The target is an archaeal DUF2283 domain-containing protein, with the sequence: MKIEYDSDVDAAYIYLDESPQARAEKTIELNENIIVDFDKNGKLIGIEILSASKVLRDKSTLSTKAISA

The starting antibody Fv, numbered sequentially along each chain (H: marks heavy-chain residues, L: light-chain residues, and target residues have no prefix): VH: EVQLVESGGGVVQPGRSLRLSCAASGFTISSYAMHWVRQAPGKGLEWVAVIRGIRGDKYYADSVKGRFTISRDNSKSTLYLQMNNLRAEDTAVYYCARAEKSKGEPGGEVQTYLDYWGQGTLVTVSS VL: QSVLTQPPSVSAAPGQKVTISCSGSSSNYDLDSVSWYQQLPGTAPKLLIYDNNKRPSGIPDRFSGSKSGTSATLGITGLQTGDEADYYCGTSYDTGYALVFGGGTKLTVL

Backbone model:
Amino acid sequence: MKIEYDSDVDAAYIYLDESPQARAEKTIELNENIIVDFDKNGKLIGIEILSASKVLRDKSTLSTKAISA
Amino acid sequence: EVQLVESGGGVVQPGRSLRLSCAASGFTISSYAMHWVRQAPGKGLEWVAVIRGIRGDKYYADSVKGRFTISRDNSKSTLYLQMNNLRAEDTAVYYCARAEKSKGEPGGEVQTYLDYWGQGTLVTVSS
Amino acid sequence: QSVLTQPPSVSAAPGQKVTISCSGSSSNYDLDSVSWYQQLPGTAPKLLIYDNNKRPSGIPDRFSGSKSGTSATLGITGLQTGDEADYYCGTSYDTGYALVFGGGTKLTVL
């Protein structure tokens, strides 16, 4: 699991599938700030977070890289 | 002020390659999905390609898949379209455009629209 | 696969009203958010209507949009000769980032 944050636009992306073949085939808006991506097989591959510094409780999360299992 | 300026169009022979550029200003290019849309002479608009905002996924119309590659350089605020193996039916004015996200229903699919367009650059593929 | 169907042309006299339709394909395409684009002769398209019925700043209220079922309509009242243009409907599909346009409608003001 990998988190990317773009401070210029205050948007983050959480990669649940880091494979270079991972590709969003269906994209759902949970609300105006949270967008969820699924592959062609219905697997959750990532989450986009807009206005990330306002949506996340702890801004230090935006500088932390998740450790892969 | 948002501005999009295309360049790189010209006359090329079939089978050759051409790269289009779109200089974006007034916004951060990586915060928006960016598109190429083309219009053959006397014809309607045809969507060509998109590169998504922060994730950077790319999607193509079937007519160009495998031949065209959309890309961007965020540090130069520039969108590109690499067009390989050009055919006569690729003759068109190519527009660069920025997408905005529609205000949707919670739990619904994402929907977008093109809020700013460039002036276009003409590509002519002829022998 | 998606096809948006528009009449190829419409015409009306100055000062009159015209409507331009946009119909989704029968392949279960969801027409939830329709945008309309105006292309004046020799110019780039510009956004005219978004989210079915909303106008960007600078678009006069004589331009209106509506949606009913799988069909959308652009309405133009008080026609002016400067309204002669091609009009395109559009919607997103697939992941919501891919787009499709209608074939366009040429408006003639006689």

All structures and binding effects described here are predicted by computation rather than measured in a laboratory.

## Isoleucine at H:30

What does H:S30I do in CDR-H1? The variant ranks about level with the starting design. H:Ser30 hydrogen-bonds to the target's Asp6, whereas isoleucine has no polar group to offer and only grazes that residue. Losing the bond costs nothing evident, which suggests that it contributes little. The starting design remains the parent sequence.

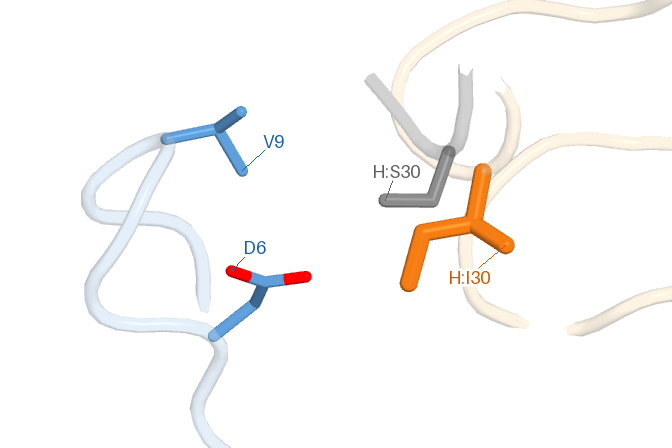
H:S30I near Asp6 and Val9, with the old side chain in gray, the new one in orange and target residues in blue. These views use one predicted model apiece and draw its polar contacts as dashes; the discussion ignores those that don't recur across predictions.

## Glycine at L:94

How does the design respond to L:D94G in CDR-L3? It ranks higher. L:Asp94 holds a negative charge close to the target's Glu25, which is also negative. Glycine removes that side chain and makes only faint contact with Glu25. The gain probably comes from relieving repulsion, a reminder that a replacement can help without forming a new bond. L:Gly94 is carried forward.

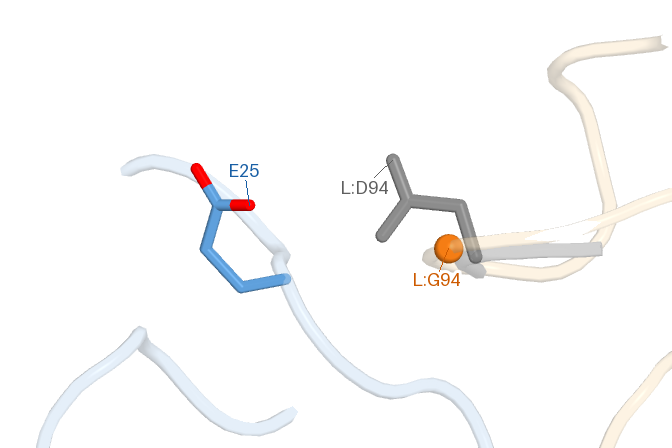
L:D94G beside the target's Glu25.

## Arginine at H:101

Does exchanging one basic residue for another, H:K101R, matter in CDR-H3? The variant ranks higher than the parent sequence. In that sequence H:Lys101 rests against Ile35. Arginine keeps this packing, forms a salt bridge with Glu29 and hydrogen-bonds to the backbone of Glu32. Its broad guanidinium group can donate hydrogen bonds in several directions, which likely lets it serve both partners at once. H:Arg101 joins the parent sequence.

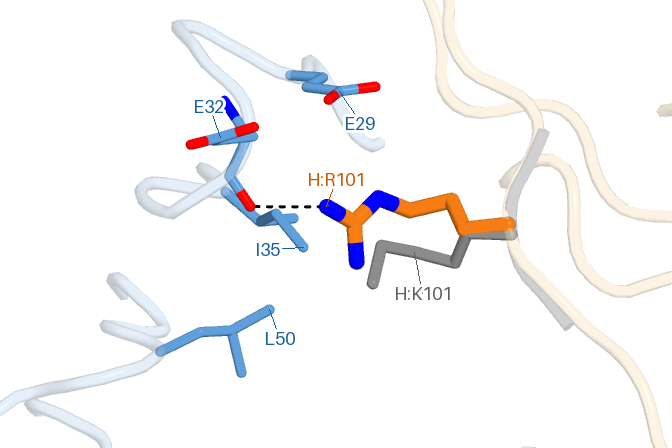
H:K101R with Glu29, Glu32, Ile35 and Leu50 of the target.

## Glutamate at H:52

What follows from the charge reversal H:R52E in CDR-H2? The variant ranks far lower. H:Arg52 forms salt bridges with Asp37 and Glu48, both on target strands. With glutamate, the prediction finds no reliable binding arrangement, so there are no new contacts to read. A negative side chain would presumably both forfeit the bridges and be repelled by this acidic patch. H:Arg52 stays.

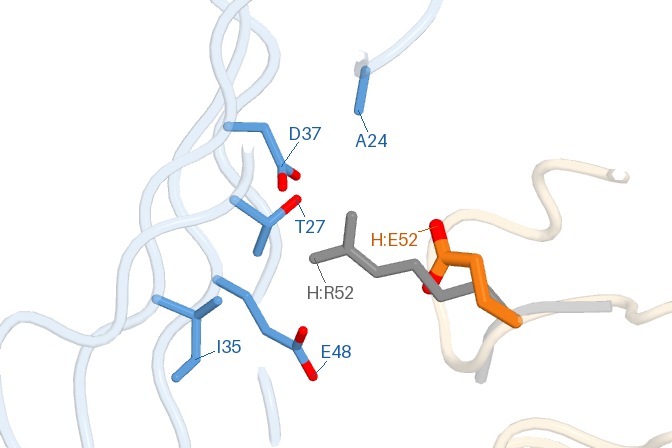
H:R52E with Ala24, Thr27, Ile35, Asp37 and Glu48.

## Alanine at H:55

What happens when H:R55A shortens another CDR-H2 arginine? This variant ranks far below the parent sequence. H:Arg55 lies against Tyr13, hydrogen-bonds to it and also bonds to the backbone of Ala22. The alanine variant cannot be placed on the target with confidence. A methyl group has neither the reach nor the donors for these interactions, so the arginine appears to be an anchor, and it is retained.

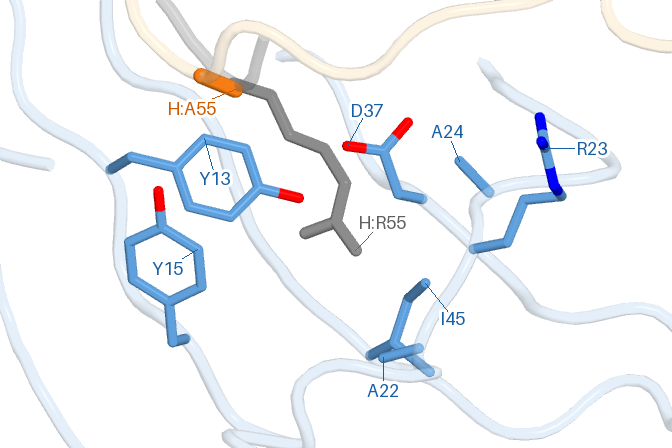
H:R55A laid onto the earlier design's pose, with target residues including Tyr13, Tyr15, Ala22 and Ile45.

## Valine at H:54

How does the slightly smaller side chain of H:I54V fare in CDR-H2? The ranking is essentially unchanged. H:Ile54 packs against Ala11, while valine leans on Tyr13 and Glu48 instead. Elsewhere, L:Thr95 loses its contact with Ala24. Both side chains are branched and nonpolar, and they seem to fill this spot about equally well. The parent sequence keeps isoleucine.

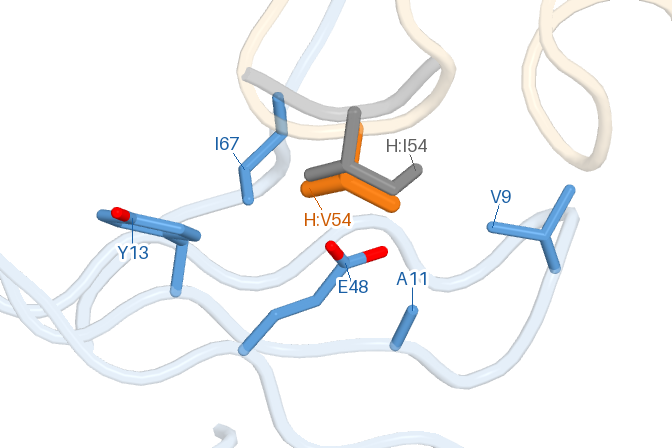
H:I54V among Val9, Ala11, Tyr13, Glu48 and Ile67.

## Tyrosine at H:54

And what of an aromatic ring at the same position, H:I54Y? It ranks lower. Tyrosine keeps the contact with Ala11 and extends to Tyr13 and Glu48, and H:Arg52 gains a hydrogen bond to Thr27. However, H:Thr28 comes away from Val9 and L:Thr95 from Ala24. The ring may be shifting how the antibody sits, so that local gains are paid for elsewhere. The replacement is dropped.

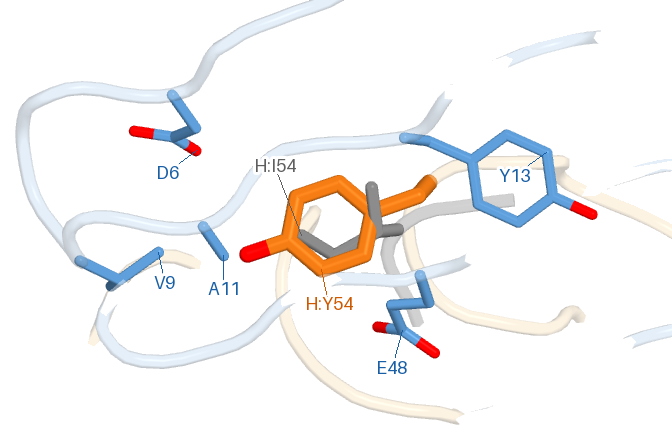
H:I54Y with Asp6, Val9, Ala11, Tyr13 and Glu48.

## Replacements at H:59 and H:106

What is the joint effect of H:Y59G + H:P106H, in CDR-H2 and CDR-H3? The pair ranks far lower. H:Tyr59 packs against Arg23 and hydrogen-bonds to the backbone of Ala24, while glycine keeps no lasting contact. H:Asp57 also loses its bond to Ala24 and ends up near the like-charged Asp37, and H:Arg52 loses its bridge to Glu48.

At H:106, proline and histidine both just brush Glu29 and Leu30. Removing the tyrosine is thus the likelier cause, though neither replacement is tested alone. Neither is kept.

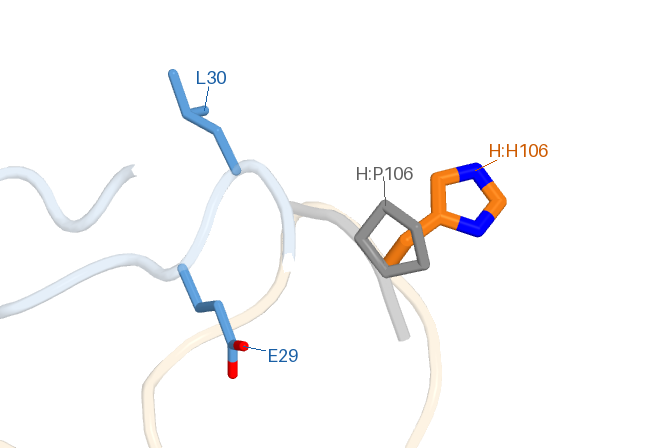
H:P106H near the target's Glu29 and Leu30.

## Arginines at H:54 and H:58

How does CDR-H2 take H:I54R + H:K58R? The result ranks far below the parent sequence. Before the change, H:Ile54 sits against Ala11 and H:Lys58 hydrogen-bonds to Arg23 through its backbone. Afterwards, no dependable complex is predicted. Arginine could in principle make the same backbone bond at H:58, so suspicion falls on the long, charged side chain at H:54, but the pair cannot settle this. Both are discarded.

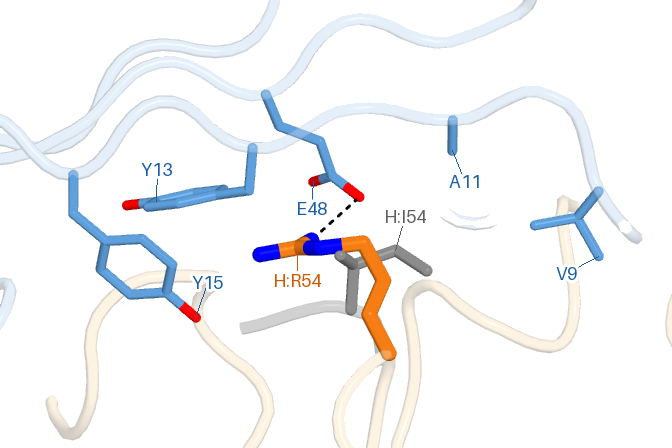
H:I54R with Val9, Ala11, Tyr13, Tyr15 and Glu48.

## Replacements at H:56 and H:108

What comes of replacing glycines in CDR-H2 and CDR-H3 with H:G56P + H:G108T? The variant ranks higher. H:Gly56 has no persistent target contact, and proline only skims Tyr15. H:Thr108 makes the same backbone-to-backbone hydrogen bond with Glu29 that glycine does.

These contacts do not explain the gain. Glycine is very flexible, so either replacement might help hold its loop in a binding shape, but the credit cannot be divided. Both enter the parent sequence.

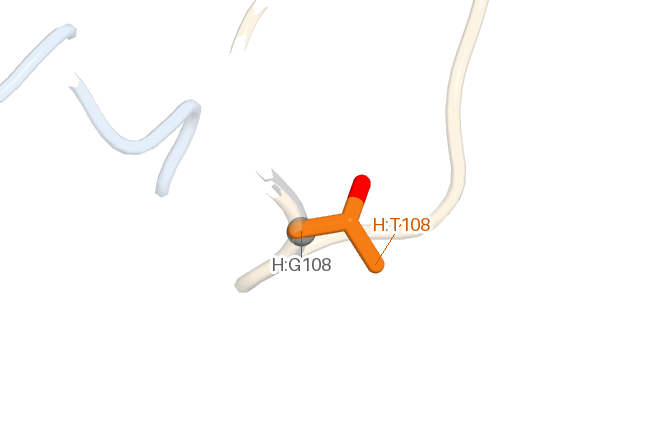
H:G108T, with no target residue close enough to be drawn.

## Phenylalanine at H:54

Where does H:I54F place the design? It ranks lower. In the current parent sequence, H:Ile54 packs against Ala11, Tyr13 and Glu48. Phenylalanine keeps Tyr13 but otherwise lies along Glu4, Tyr5, Asp6 and Ala12. Meanwhile H:Ser30 loses its bond to Asp6, and H:Arg101 loses its links to Glu29 and Glu32. As with tyrosine, the bulky ring seems to disturb distant parts of the interface. Isoleucine remains.

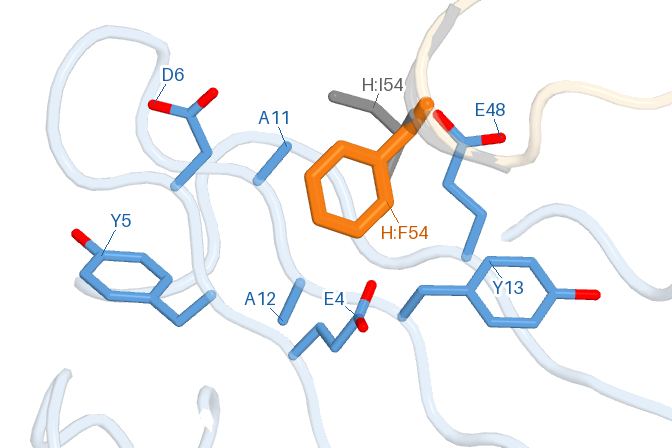
H:I54F with target residues including Glu4, Tyr5, Asp6, Ala12 and Tyr13.

## Replacements at H:31 and L:95

How do CDR-H1 and CDR-L3 fare with H:S31A + L:T95Y? Together these rank higher than the parent sequence. H:Ser31 makes only slight contact with Val9, whereas alanine packs against it, a natural match of nonpolar groups. L:Thr95 rests on Ala24 and Glu25; tyrosine covers these, continues over Lys26 and Thr27, and hydrogen-bonds to Thr27.

The added contacts plausibly outweigh the loss of a salt bridge between H:Glu109 and Lys26, although this variant does not separate the two replacements. Both are carried forward.

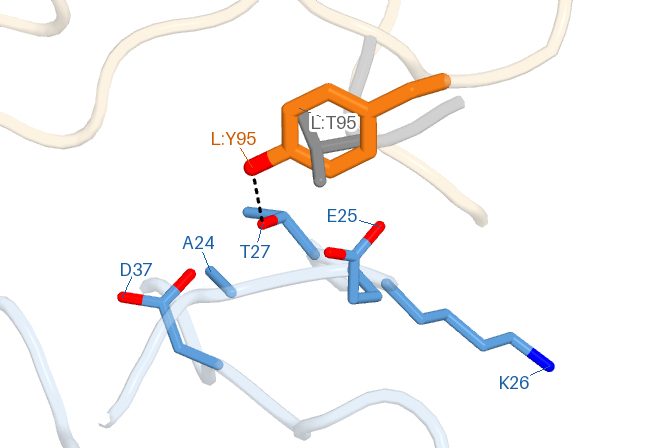
L:T95Y with Ala24, Glu25, Lys26, Thr27 and Asp37.

## Replacements at H:54 and H:105

What does H:I54K + H:E105Q do? It ranks far lower. Lysine forms a salt bridge with Asp6 and still touches Tyr13, but gives up the packing of isoleucine on Ala11 and Glu48. H:Arg55 gains a bond to the backbone of Asp17, while H:Arg52 and L:Tyr95 lose their hydrogen bonds to Thr27, and L:Tyr95 leaves Lys26.

In CDR-H3, residue H:105 scarcely meets Glu29 as either glutamate or glutamine. Lysine is therefore the more probable cause, though it is not isolated, and its new salt bridge does not rescue the variant. The parent sequence stands.

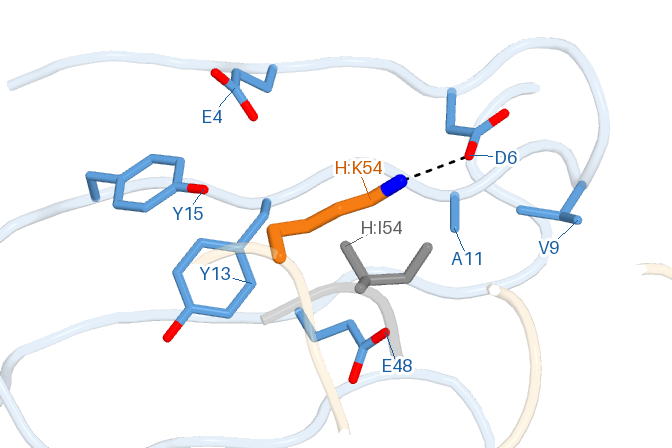
H:I54K with target residues including Asp6, Ala11, Tyr13 and Glu48.

## Arginine at L:95

What happens when L:Y95R puts a positive charge in CDR-L3? The variant ranks lower. The tyrosine lies along Ala24 to Thr27 and hydrogen-bonds to Thr27, while arginine only grazes Glu25 and forms no salt bridge with it. H:Ile54 gains contact with Asp6, but H:Arg52 loses Thr27, H:Arg55 loses Ile45 and H:Glu109 loses Lys26. This stretch appears to suit a flat ring better than a flexible, charged chain, so L:Tyr95 stays.

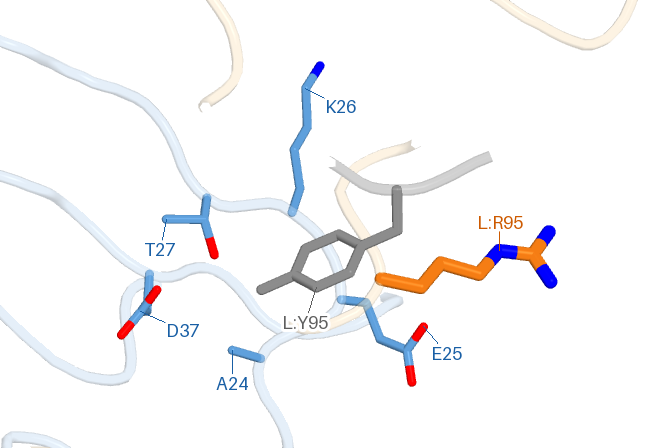
L:Y95R beside Ala24, Glu25, Lys26, Thr27 and Asp37.

## Proline at H:57

How does CDR-H2 respond to H:D57P? The design ranks far below the parent sequence. H:Asp57 packs against Arg23 and hydrogen-bonds to the backbone of Ala24, and proline sustains neither interaction. H:Ile54 picks up Asp6 and Ala12, while H:Arg55 leaves Ile45 and H:Glu109 leaves Ile28. Proline lacks a polar side chain and, directly after H:Pro56, may also force the loop out of shape. The aspartate is kept.

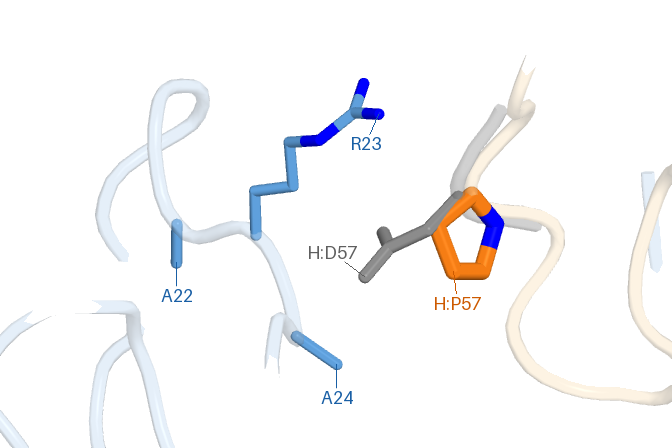
H:D57P next to Ala22, Arg23 and Ala24.

## Glutamine at H:107

What difference does H:G107Q make in CDR-H3? It ranks about the same. The backbone-to-backbone hydrogen bond with Glu29 survives, as it needs no particular side chain. Glutamine adds packing against Leu30, but H:Glu109 loses its packing on Lys26 and Ile28, and the changes may simply cancel. The parent sequence retains glycine.

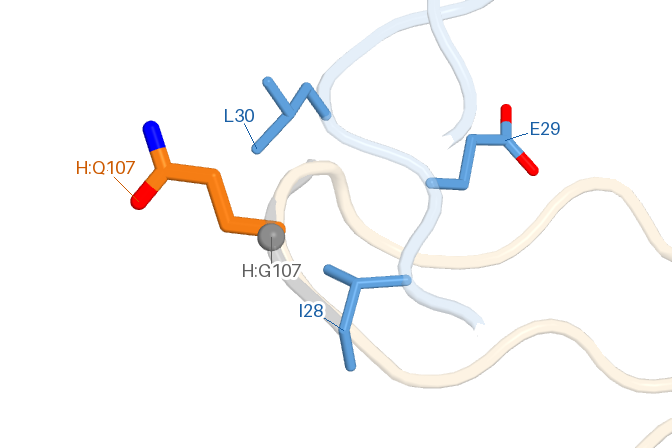
H:G107Q with the target's Ile28, Glu29 and Leu30.

## The resulting design

The best design carries H:S31A + H:G56P + H:K101R + H:G108T + L:D94G + L:T95Y. It ranks far higher than the starting design, and its interface is predicted with confidence.

Its sequence is: VH: EVQLVESGGGVVQPGRSLRLSCAASGFTISAYAMHWVRQAPGKGLEWVAVIRGIRPDKYYADSVKGRFTISRDNSKSTLYLQMNNLRAEDTAVYYCARAERSKGEPGTEVQTYLDYWGQGTLVTVSS VL: QSVLTQPPSVSAAPGQKVTISCSGSSSNYDLDSVSWYQQLPGTAPKLLIYDNNKRPSGIPDRFSGSKSGTSATLGITGLQTGDEADYYCGTSYGYGYALVFGGGTKLTVL

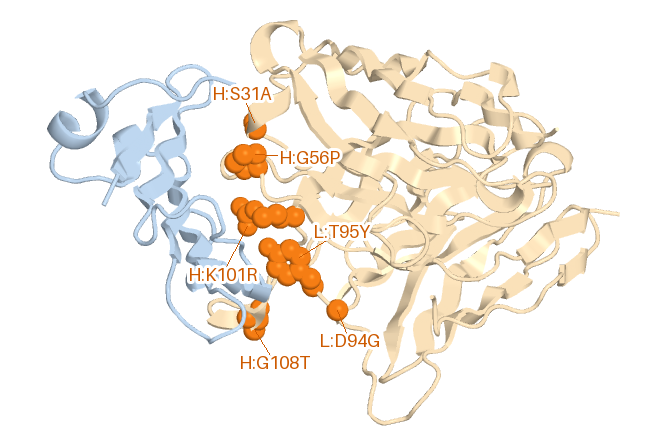
The whole final complex, with the target in pale blue, the binder in pale orange and side chains that differ from the start as orange spheres.

## What the target wants

The predictions favor an interface anchored by CDR-H2. H:Arg52 supplies positive charge to Asp37 and Glu48, and H:Arg55 supplies reach and hydrogen-bond donors at Tyr13 and Ala22. H:Asp57 and H:Tyr59 hold Arg23 and Ala24, although the evidence for the tyrosine comes from a paired replacement. At H:54, a modest, branched, nonpolar side chain such as isoleucine or valine is preferred.

In CDR-H3, arginine is favored over lysine at H:101, facing Glu29, Glu32 and Ile35. H:107, H:108 and H:110 pair with the target strand at Glu29 and Thr27 through their backbones, and H:107 and H:108 can accept a side chain. In CDR-L3, the predictions favor glycine over aspartate at L:94 and a tyrosine ring at L:95 along Ala24 to Thr27. H:Ala31 and H:Pro56 are supported only as members of pairs.

The predictions argue against negative charge at H:52 or L:94, truncating H:55, proline at H:57 and aromatic rings at H:54. Nor does positive charge suit every spot on this acid-rich surface: arginine ranks lower at L:95, and both paired variants with a basic residue at H:54 rank far lower.